# Changing a minibinder against a CheW-like domain

The target is a CheW-like domain-containing protein from Archangiaceae.

Target sequence: MKILPLHDEPPEEARAELEERAAALRERPQEEDDVPTVWVAEFPVGSERCAIPLERMRAVLPLRGVTPLPLAPSHVLGLLRFEGRALSAHSLAALLGVRGWTRDPSVLVVVEDGVGGLVAFDCERVPIPRALPLSVVQEARKGEVLPPGEPPLRLLDVPALFAGEVDRVR

Starting binder: MSYRSDEEVDEDLAEILETLEKMAELMYREGRTPRDRELLQKFAEIIANFARELLRERREERERRRRRR

Predicted starting complex, target first:
């Protein structure tokens, strides 16, 4: 014998009323008064939670086809061909000064570098998208976002990873 | 570094599924504006392309193994 939970009450009457009211409101949207949202792709880098704005994401690829560059800085994995272009691939752990991965990186994420080019990073896993309230992002200090009830999230500024050359990866 | 083990591919496929399930949830609960939906759809295409690449490579590697015996 099986026991199926019964719906205590079908919510269709309340849902229909809400849908009619929602439709009336949508007919004449006057302003963007919804909570502003920043969309990011989240992924780990070792023990840190990191993210990149979704709008910068271009591709996710298997971690292969990277040709090592002799004498390049230690954070440079090498060169990658992507859509007829050559772009550099980098170790995020090295760039961020993180002491290593919780597991070996398995993918490359290709992102816009903010100056008209593309760059790739190694990544431990396929990124997961999420929404962040704009207010939380605006209150970030040096890229550290503090979502309510969650551990800190490091929102990466891709141009700054290369343009801010004052301190190198430690 | 130009190849991946079967276990690594399986982990990537599981993570792709997790991401796609999250995408579906976000489209339902959070994708309120056309811009939000456009961003999420663009990312879904990125993930779908990655999945296709992994599966194509697995097929090709398995074909190579059969030819070598």
């Amino acid at each position: 014998m099986k026991i199926l939970p019964l719906h205590d009450e079908p919510p269709e009457e309340a849902r229909a009323e809400l849908e009619e009211r929602a439709a009336a409101l949508r007919e004449r949207p006057q302003e963007e008064d919804d909570v502003p949202t920043v969309w990011v792709a989240e992924f780990p880098v070792g023990s840190e939670r990191c993210a990149i704005p979704l709008e910068r994401m271009r591709a996710v690829l298997p971690l292969r086809g990277v040709t090592p560059l002799p004498l390049a800085p230690s954070h440079v994995l090498g060169l990658l061909r992507f859509e007829g272009r050559a772009l550099s691939a980098h170790s995020l752990a090295a760039l961020l000064g993180v002491r290593g991965w919780t597991r070996d990186p398995s993918v490359l994420v290709v992102v816009e570098d903010g100056v008209g080019g593309l760059v790739a990073f190694d990544c431990e896993r396929v990124p997961i998208p999420r929404a962040l309230p704009l207010s939380v992002v605006q209150e970030a200090r040096k890229g550290e976002v503090l979502p309510p009830g969650e551990p800190p999230l490091r929102l990466l500024d891709v141009p700054a990873l290369f343009a801010g050359e004052v301190d190198r990866v430690r | 570094m130009s190849y991946r083990s079967d276990e690594e591919v399986d982990e990537d496929l599981a993570e792709i599924l997790e991401t796609l399930e999250k995408m579906a949830e976000l489209m339902y609960r959070e994708g309120r504006t056309p811009r939000d939906r456009e961003l999420l759809q663009k990312f879904a295409e990125i993930i779908a392309n990655f999945a296709r690449e992994l599966l194509r490579e697995r097929r090709e590697e398995r074909e190579r193994r059969r030819r070598r015996r």

Nothing here has been measured: all structures and effects on binding are computed predictions.

## Design 1: leucine in place of Arg35, methionine in place of Leu39, valine in place of Ile46

The starting binder is our first parent. On its second helix, Arg35 forms a salt bridge with the target's Glu55, Leu39 lies against target Trp39 and Glu55, and Ile46 covers target Met57 through Val60.

The predicted binding outlook is negative, so the parent stays. The binder shifts, and although Met39 adds target Leu54, Leu35 cannot form the bridge and the shorter Val46 loses target Met57. Either loss could contribute.

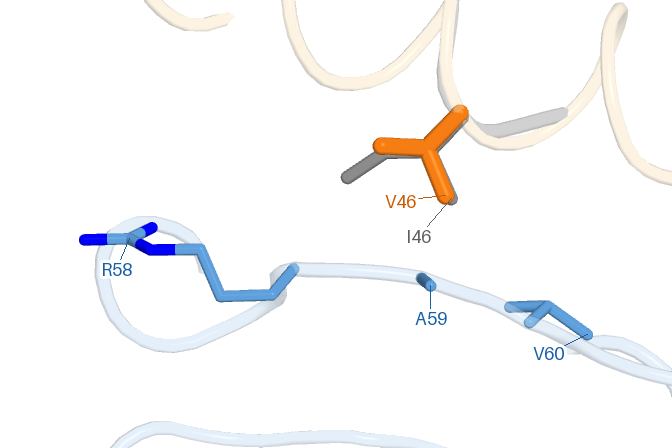
Valine in place of Ile46 near target Arg58, Ala59 and Val60, with the old side chain gray, the new one orange and target residues blue. These views use one predicted model apiece and draw its polar contacts as dashes; the discussion ignores those that don't recur across predictions.

## Design 2: tryptophan in place of Asp36, leucine in place of Ile46

The binder's Asp36 rests against the target's Trp39 and hydrogen-bonds to it, while Ile46 covers target Met57 through Val60.

This variant looks like a far worse binder than the parent in the prediction, and is dropped. It has no reliable placement from which to read contacts. Replacing a small hydrogen-bond acceptor with a bulky ring is one possible cause.

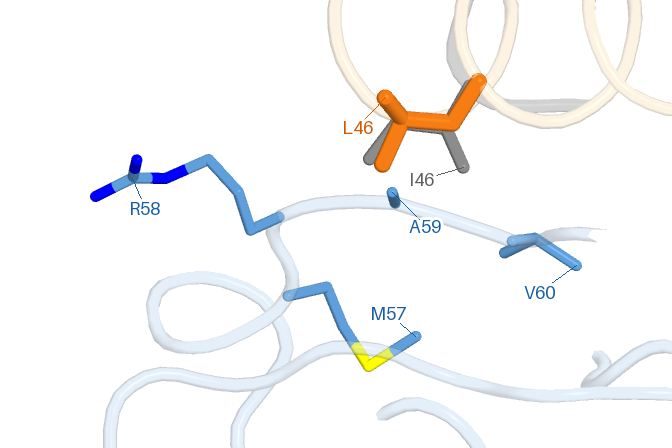
Leucine in place of Ile46, with target Met57 through Val60.

## Design 3: glutamate in place of Arg35, phenylalanine in place of Asp36

These binder neighbors supply the salt bridge to target Glu55 and the hydrogen bond to target Trp39.

The pair is predicted to reduce affinity, and the parent remains. Glu35 carries the same charge as the former partner and makes no lasting contact. Phe36 touches target Trp39 without the hydrogen bond, and binder Leu26 and Leu40 leave that ring. Greasy contact apparently does not replace these polar interactions.

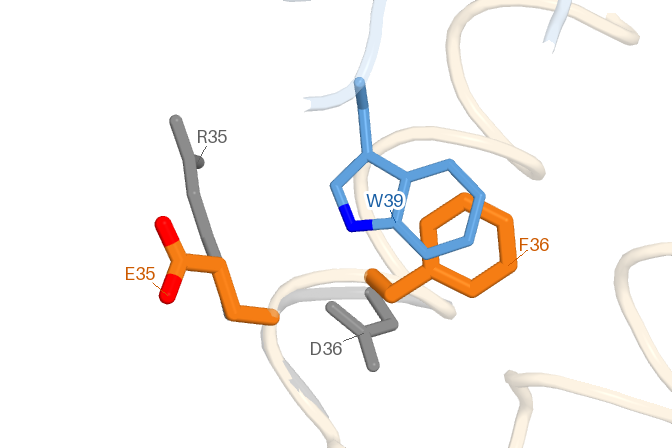
Phenylalanine in place of Asp36 and glutamate in place of Arg35, with target Trp39.

## Design 4: tyrosine in place of Met23, tryptophan in place of Leu26 and Phe43

All three binder residues touch the target's Pro129. Leu26 also meets target Trp39, and Phe43 meets target Ala41, Leu54 and Met57.

The prediction classes this mutant as affinity-neutral, so it is not kept. The binder moves: Tyr23 loses contact, Trp26 trades target Trp39 for Ile128, and Trp43 loses target Ala41. The first helix also gives up its salt bridge to target Arg125 and hydrogen bond to target Pro127. The larger rings may offset those losses.

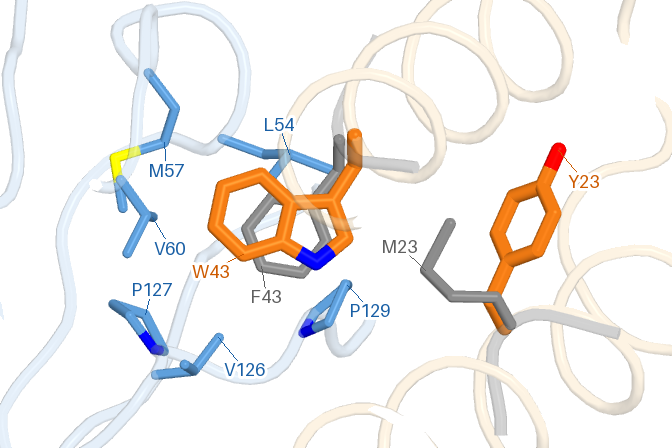
Tryptophan in place of Phe43 and tyrosine in place of Met23, with target Leu54, Met57 and Pro129.

## Design 5: isoleucine in place of Arg32 and Leu39

Arg32, in the loop between the binder's helices, grazes target Asp34. Leu39 contacts target Trp39 and Glu55.

Were the binder to take these changes, expected binding would hardly move, so the parent stands. Ile32 has no stable partner. Ile39 adds target Leu54, perhaps balancing contacts with target Trp39 and Ala41 lost elsewhere as the binder shifts.

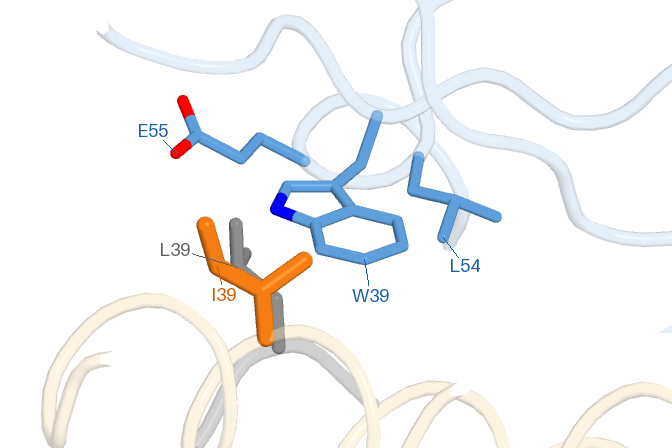
Isoleucine in place of Leu39, with target Trp39, Leu54 and Glu55.

## Design 6: serine in place of Arg32, methionine in place of Ile47 and Phe50

Binder Arg32 brushes target Asp34, and Ile47 brushes target Val60 and Val126. Phe50 occupies a hydrophobic patch of target Val60, Leu61, Pro62, Val107 and Val126.

According to the prediction, the changes make the binder worse at holding the target, and they are discarded. Ser32 makes no lasting contact and Met47 packs more fully, but Met50 misses target Val107. The shifted binder also loses its bridge to target Arg125. Flexible methionine may fit this patch less well.

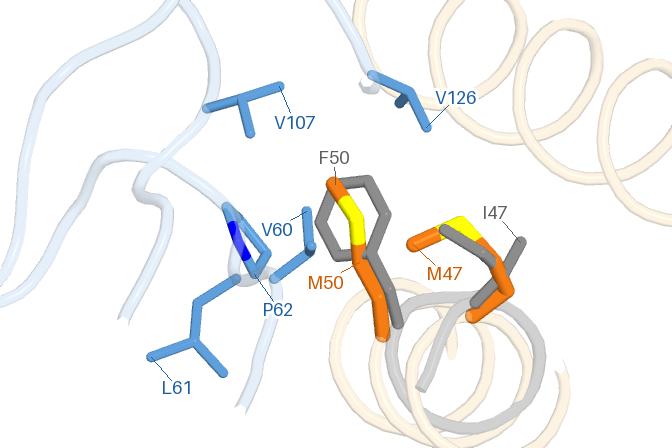
Methionine in place of Phe50 and Ile47, with target Val60, Pro62, Val107 and Val126.

## Design 7: alanine in place of Asp12, glutamine in place of Glu53

Asp12, on the binder's first helix, lightly touches target Ser106, Val107 and Val126. Glu53 lies against target Pro62.

The computed binding outlook is positive, and this becomes the parent. Ala12 only grazes target Val126, and Gln53 keeps target Pro62. No new contact explains the gain, but removing charges beside nonpolar surface may lower the cost of shedding water.

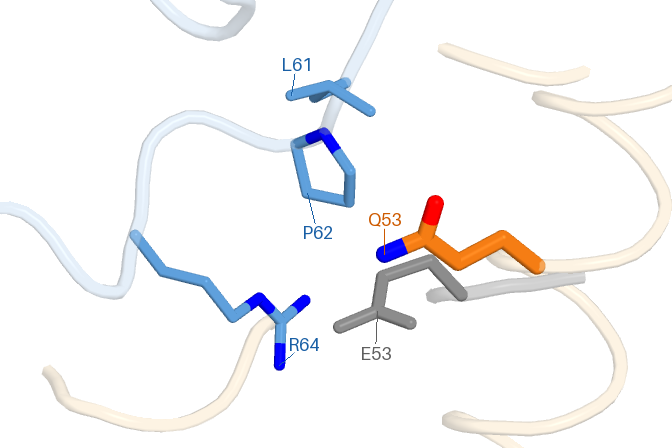
Glutamine in place of Glu53, with target Leu61, Pro62 and Arg64.

## Design 8: alanine in place of Met23, histidine in place of Glu30

On the binder's first helix, Met23 contacts target Pro129 and Glu30 contacts target Trp39.

The variant looks like a better binder in the prediction, so both changes carry forward. Ala23 scarcely reaches target Pro129, while His30 meets target Trp39 and Ala131. Binder Thr19 gains target Val126, and Leu26 gains target Arg130. A smaller side chain may let the helix settle, or a ring may suit the tryptophan better.

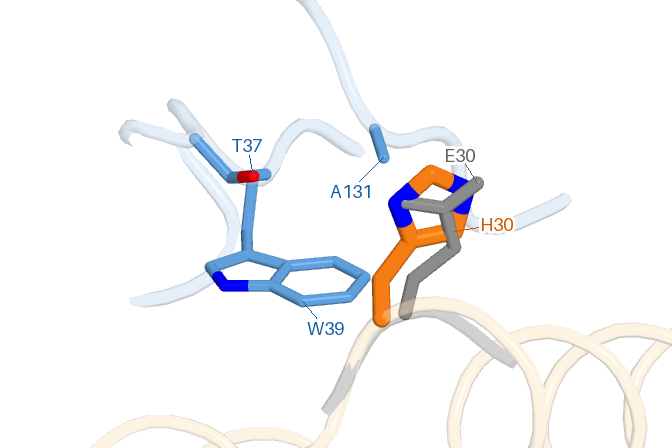
Histidine in place of Glu30, with target Thr37, Trp39 and Ala131.

## Design 9: arginine in place of Tyr28, alanine in place of Arg32

Binder Tyr28 skims the target's Arg28, and Arg32 now lies against target Glu31 and Asp33.

The changes are predicted to be affinity-neutral and are left behind. Neither new residue holds a contact, suggesting that this edge of the interface contributes little.

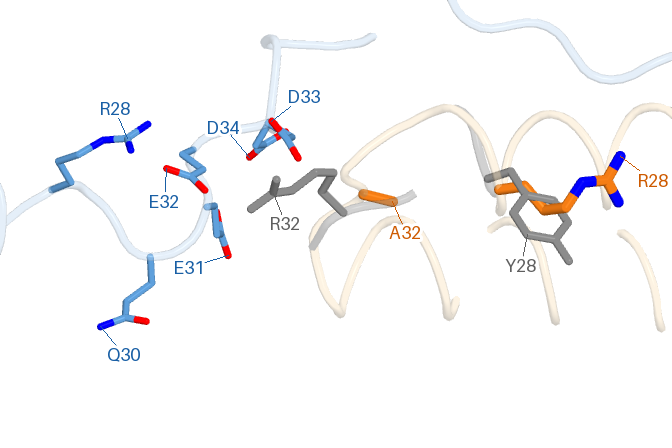
Alanine in place of Arg32 and arginine in place of Tyr28, with target Arg28, Glu31 and Asp33.

## Design 10: tyrosine in place of Lys22, isoleucine in place of Asp36, methionine in place of Phe50

Binder Lys22 rests on target Ile128 and Pro129, Asp36 hydrogen-bonds to target Trp39, and Phe50 fills the patch around target Val60.

The computed classification is affinity-reducing, so the parent is unchanged. The binder shifts, Tyr22 loses target Ile128, and Ile36 cannot hydrogen-bond, although Met50 reaches the whole patch. Every replacement of Asp36 has come in a design predicted to be weaker, which suggests its hydrogen bond matters.

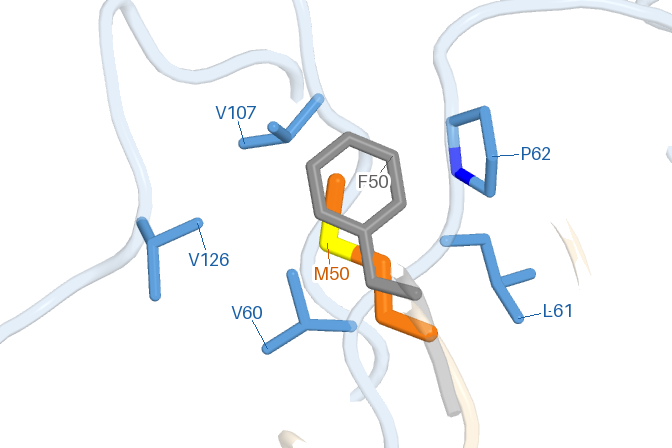
Methionine in place of Phe50, with target Val60, Leu61, Pro62, Val107 and Val126.

## Design 11: alanine in place of Glu11, leucine in place of Ala51

Binder Glu11 forms a salt bridge with target Arg103, while Ala51 has no regular partner.

With these changes, expected binding would stay much the same, and so the parent stays too. Neither new residue engages the target. The lost bridge seems dispensable, perhaps because binder Glu15 also pairs with that arginine.

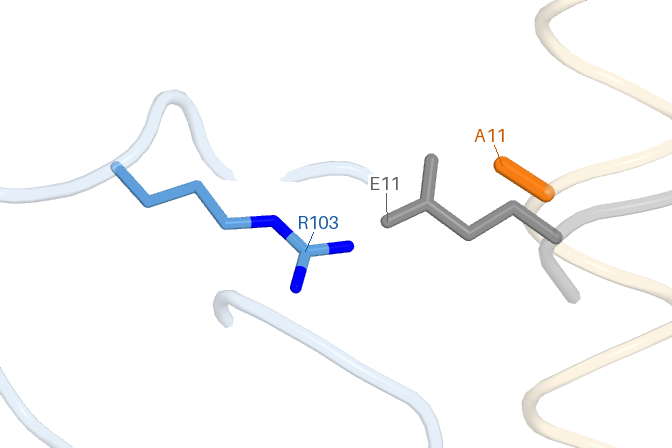
Alanine in place of Glu11, with target Arg103.

## Design 12: tryptophan in place of Ala14, leucine in place of Thr19

Binder Ala14 makes no lasting contact. Thr19 touches target Val126 and hydrogen-bonds to the backbone of target Pro127.

The prediction has this binder holding the target less well, and it is set aside. Trp14 finds no partner. Leu19 packs against target Val126 and Ile128 but lacks a hydroxyl for the hydrogen bond. The binder also shifts and loses both bridges to target Arg103, so the cost may be shared.

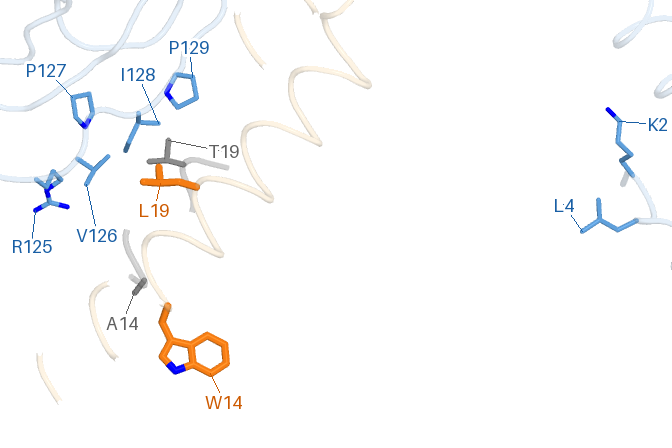
Leucine in place of Thr19 and tryptophan in place of Ala14, with target Val126, Pro127 and Ile128.

## Design 13: aspartate in place of Glu11, phenylalanine in place of His30, tyrosine in place of Arg58

Binder Glu11 pairs with target Arg103, His30 touches target Trp39 and Ala131, and Arg58 has no steady partner.

The predicted binding outlook is neutral, and the parent is retained. The shorter Asp11 loses the bridge, and Tyr58 stays unengaged. Phe30 keeps both of histidine's contacts, so either ring seems to serve.

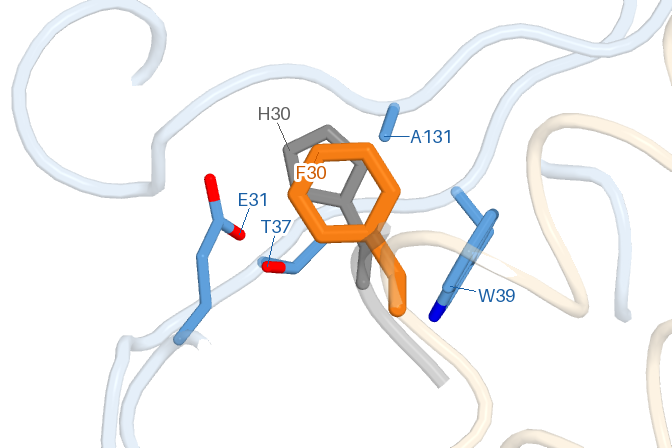
Phenylalanine in place of His30, with target Trp39 and Ala131.

## Design 14: phenylalanine in place of Leu13, leucine in place of Ala24

Neither binder residue consistently touches the target.

In the prediction, this variant looks neither better nor worse than the parent, which stays. The larger side chains also make no lasting contact, which probably explains why they add nothing.

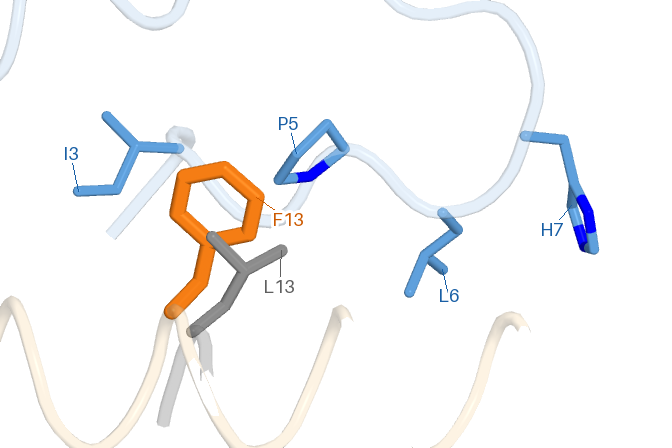
Phenylalanine in place of Leu13, with target Ile3, Pro5, Leu6 and His7.

## Design 15: asparagine in place of Leu26, tryptophan in place of Phe50

Binder Leu26 contacts target Trp39, Pro129 and Arg130. Phe50 sits in the hydrophobic patch that includes target Val126.

The pair is predicted to reduce affinity sharply and is rejected. Asn26 trades packing on target Pro129 for hydrogen bonds to the backbone of target Pro129 and Ala131. The binder shifts, and both Trp50 and Glu15 lose target Val126. Tryptophan may be too bulky here, or asparagine too polar for its surroundings.

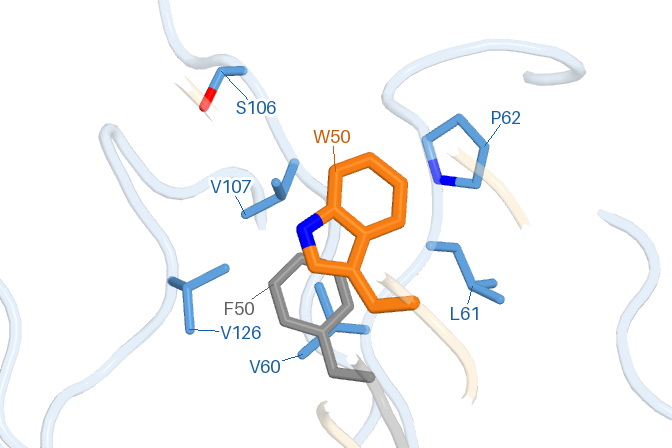
Tryptophan in place of Phe50, with target Val60, Pro62, Val107 and Val126.

## Design 16: leucine in place of Ile16, glutamate in place of Leu55

Binder Ile16 now only grazes target Val126, and Leu55 has no regular partner.

This mutant is classed as affinity-neutral by the prediction and is not adopted. Leu16 packs against target Val126, while Glu55 stays free. As the binder shifts, its Tyr3 gains target Pro62 and Ser106, possibly compensating for the loss of both bridges to target Arg103.

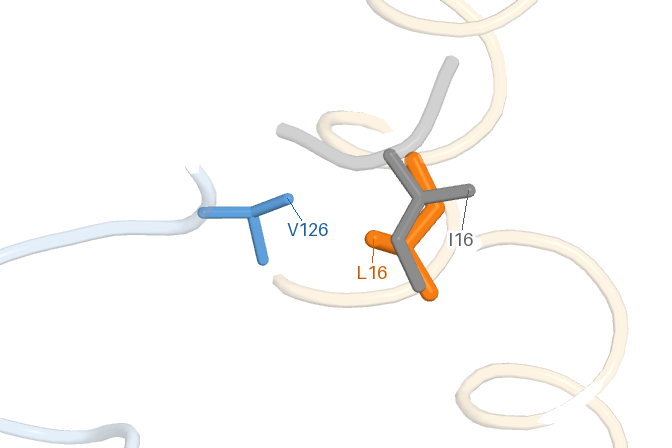
Leucine in place of Ile16, with target Val126.

## Design 17: phenylalanine in place of Leu20, glutamate in place of Arg62

Neither binder residue has a lasting contact with the target.

Were the binder changed this way, predicted binding would be about the same, so the parent continues. Glu62 remains unengaged, while in a shifted arrangement Phe20 meets target Leu4, Glu17, Leu18 and Arg21. The contacts do not explain why this extra surface brings no gain.

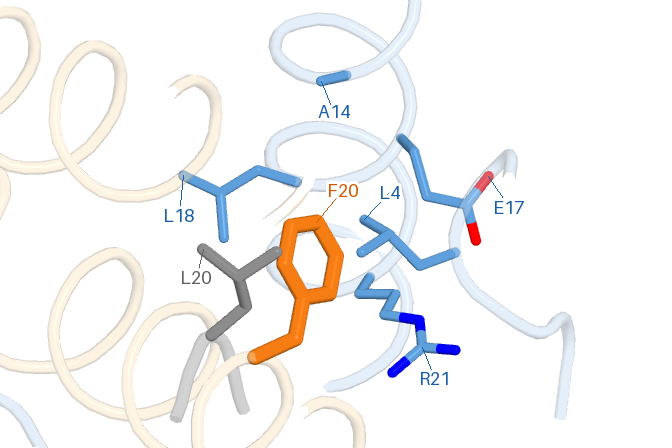
Phenylalanine in place of Leu20, with target Leu4, Glu17, Leu18 and Arg21.

## Design 18: threonine in place of Ile16, leucine in place of Phe50, tyrosine in place of Glu57

Binder Ile16 grazes target Val126, Phe50 occupies the patch around target Val60, and Glu57 packs against target Arg64 in a salt bridge.

According to the prediction, these changes make the binder far better at holding the target, and it becomes the parent. Thr16 still grazes target Val126, Leu50 reaches the entire patch, and Tyr57 lies against target Arg64 without the bridge. The binder shifts, bringing its Met1 onto target Leu63 and Leu77 and its Tyr3 onto target Pro62. Compact, branched leucine may seat better, and aromatic rings often pair well with arginine, but no change is tested alone.

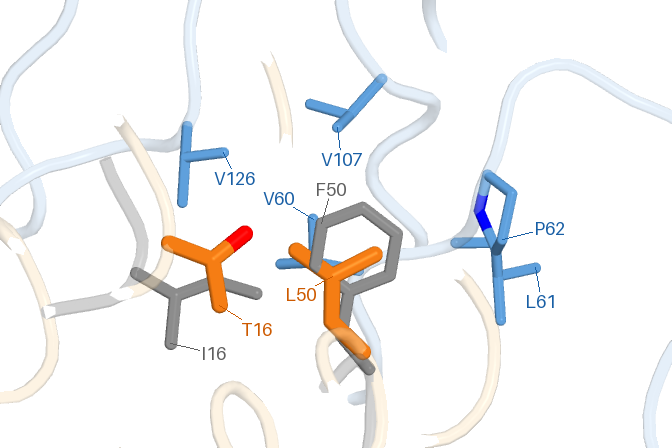
Leucine in place of Phe50 and threonine in place of Ile16, with target Val60, Pro62, Val107 and Val126.

## Design 19: phenylalanine in place of Leu26 and Tyr57

Binder Leu26 touches target Trp39 and Pro129, and Tyr57 touches target Arg64.

The computed binding outlook is negative, so the parent stands. Phe26 adds target Arg130 and Phe57 keeps target Arg64, while binder Glu15 loses a hydrogen bond to target Ser106. These small differences do not clearly identify the cause.

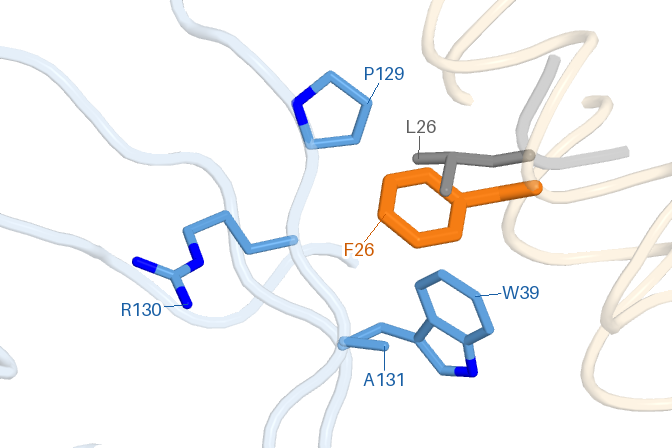
Phenylalanine in place of Leu26, with target Trp39, Pro129, Arg130 and Ala131.

## What this target wants from a binder

Design 18 is the best overall, with a confidently modelled interface and far better predicted binding than the start. It carries Ala12, Thr16, Ala23, His30, Leu50, Gln53 and Tyr57.

Final binder: MSYRSDEEVDEALAETLETLEKAAELMYRHGRTPRDRELLQKFAEIIANLARQLLRYRREERERRRRRR

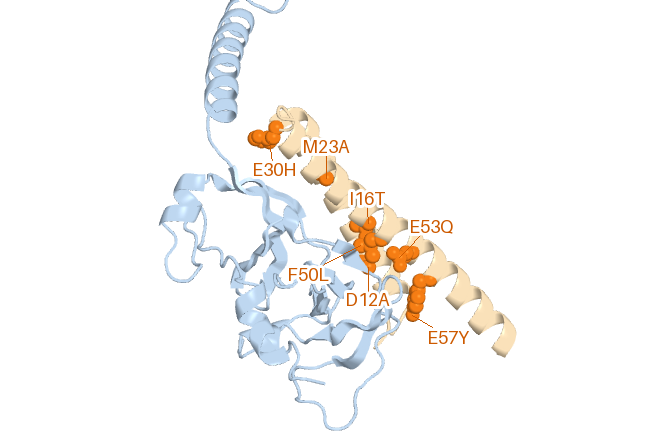
The final complex, with the target pale blue, the binder pale orange and changed side chains as orange spheres.

Most changes were tested in groups, so preferences at single positions are inferences. The predictions favor a hydrophobic second helix, with binder Phe43 against target Leu54 and Pro129, Ile46 across target Met57 through Val60, and Leu50 in the patch around target Val60 and Val126. Around target Trp39, they favor binder Leu26, a ring at 30 and the hydrogen-bonding Asp36.

Polar contacts border this core. The favored binder keeps Glu15 and Glu18 opposite target Arg103 and Arg125, and Thr19 bonded to the target backbone. It has uncharged residues at 12 and 53, alanine at 23, and Tyr57 against target Arg64.

The predictions disfavor designs with hydrophobic replacements for binder Asp36 or Thr19, methionine or tryptophan at 50, or substitutes for Arg35 or Ile46. Added bulk at positions that stay clear of the target brings no predicted benefit.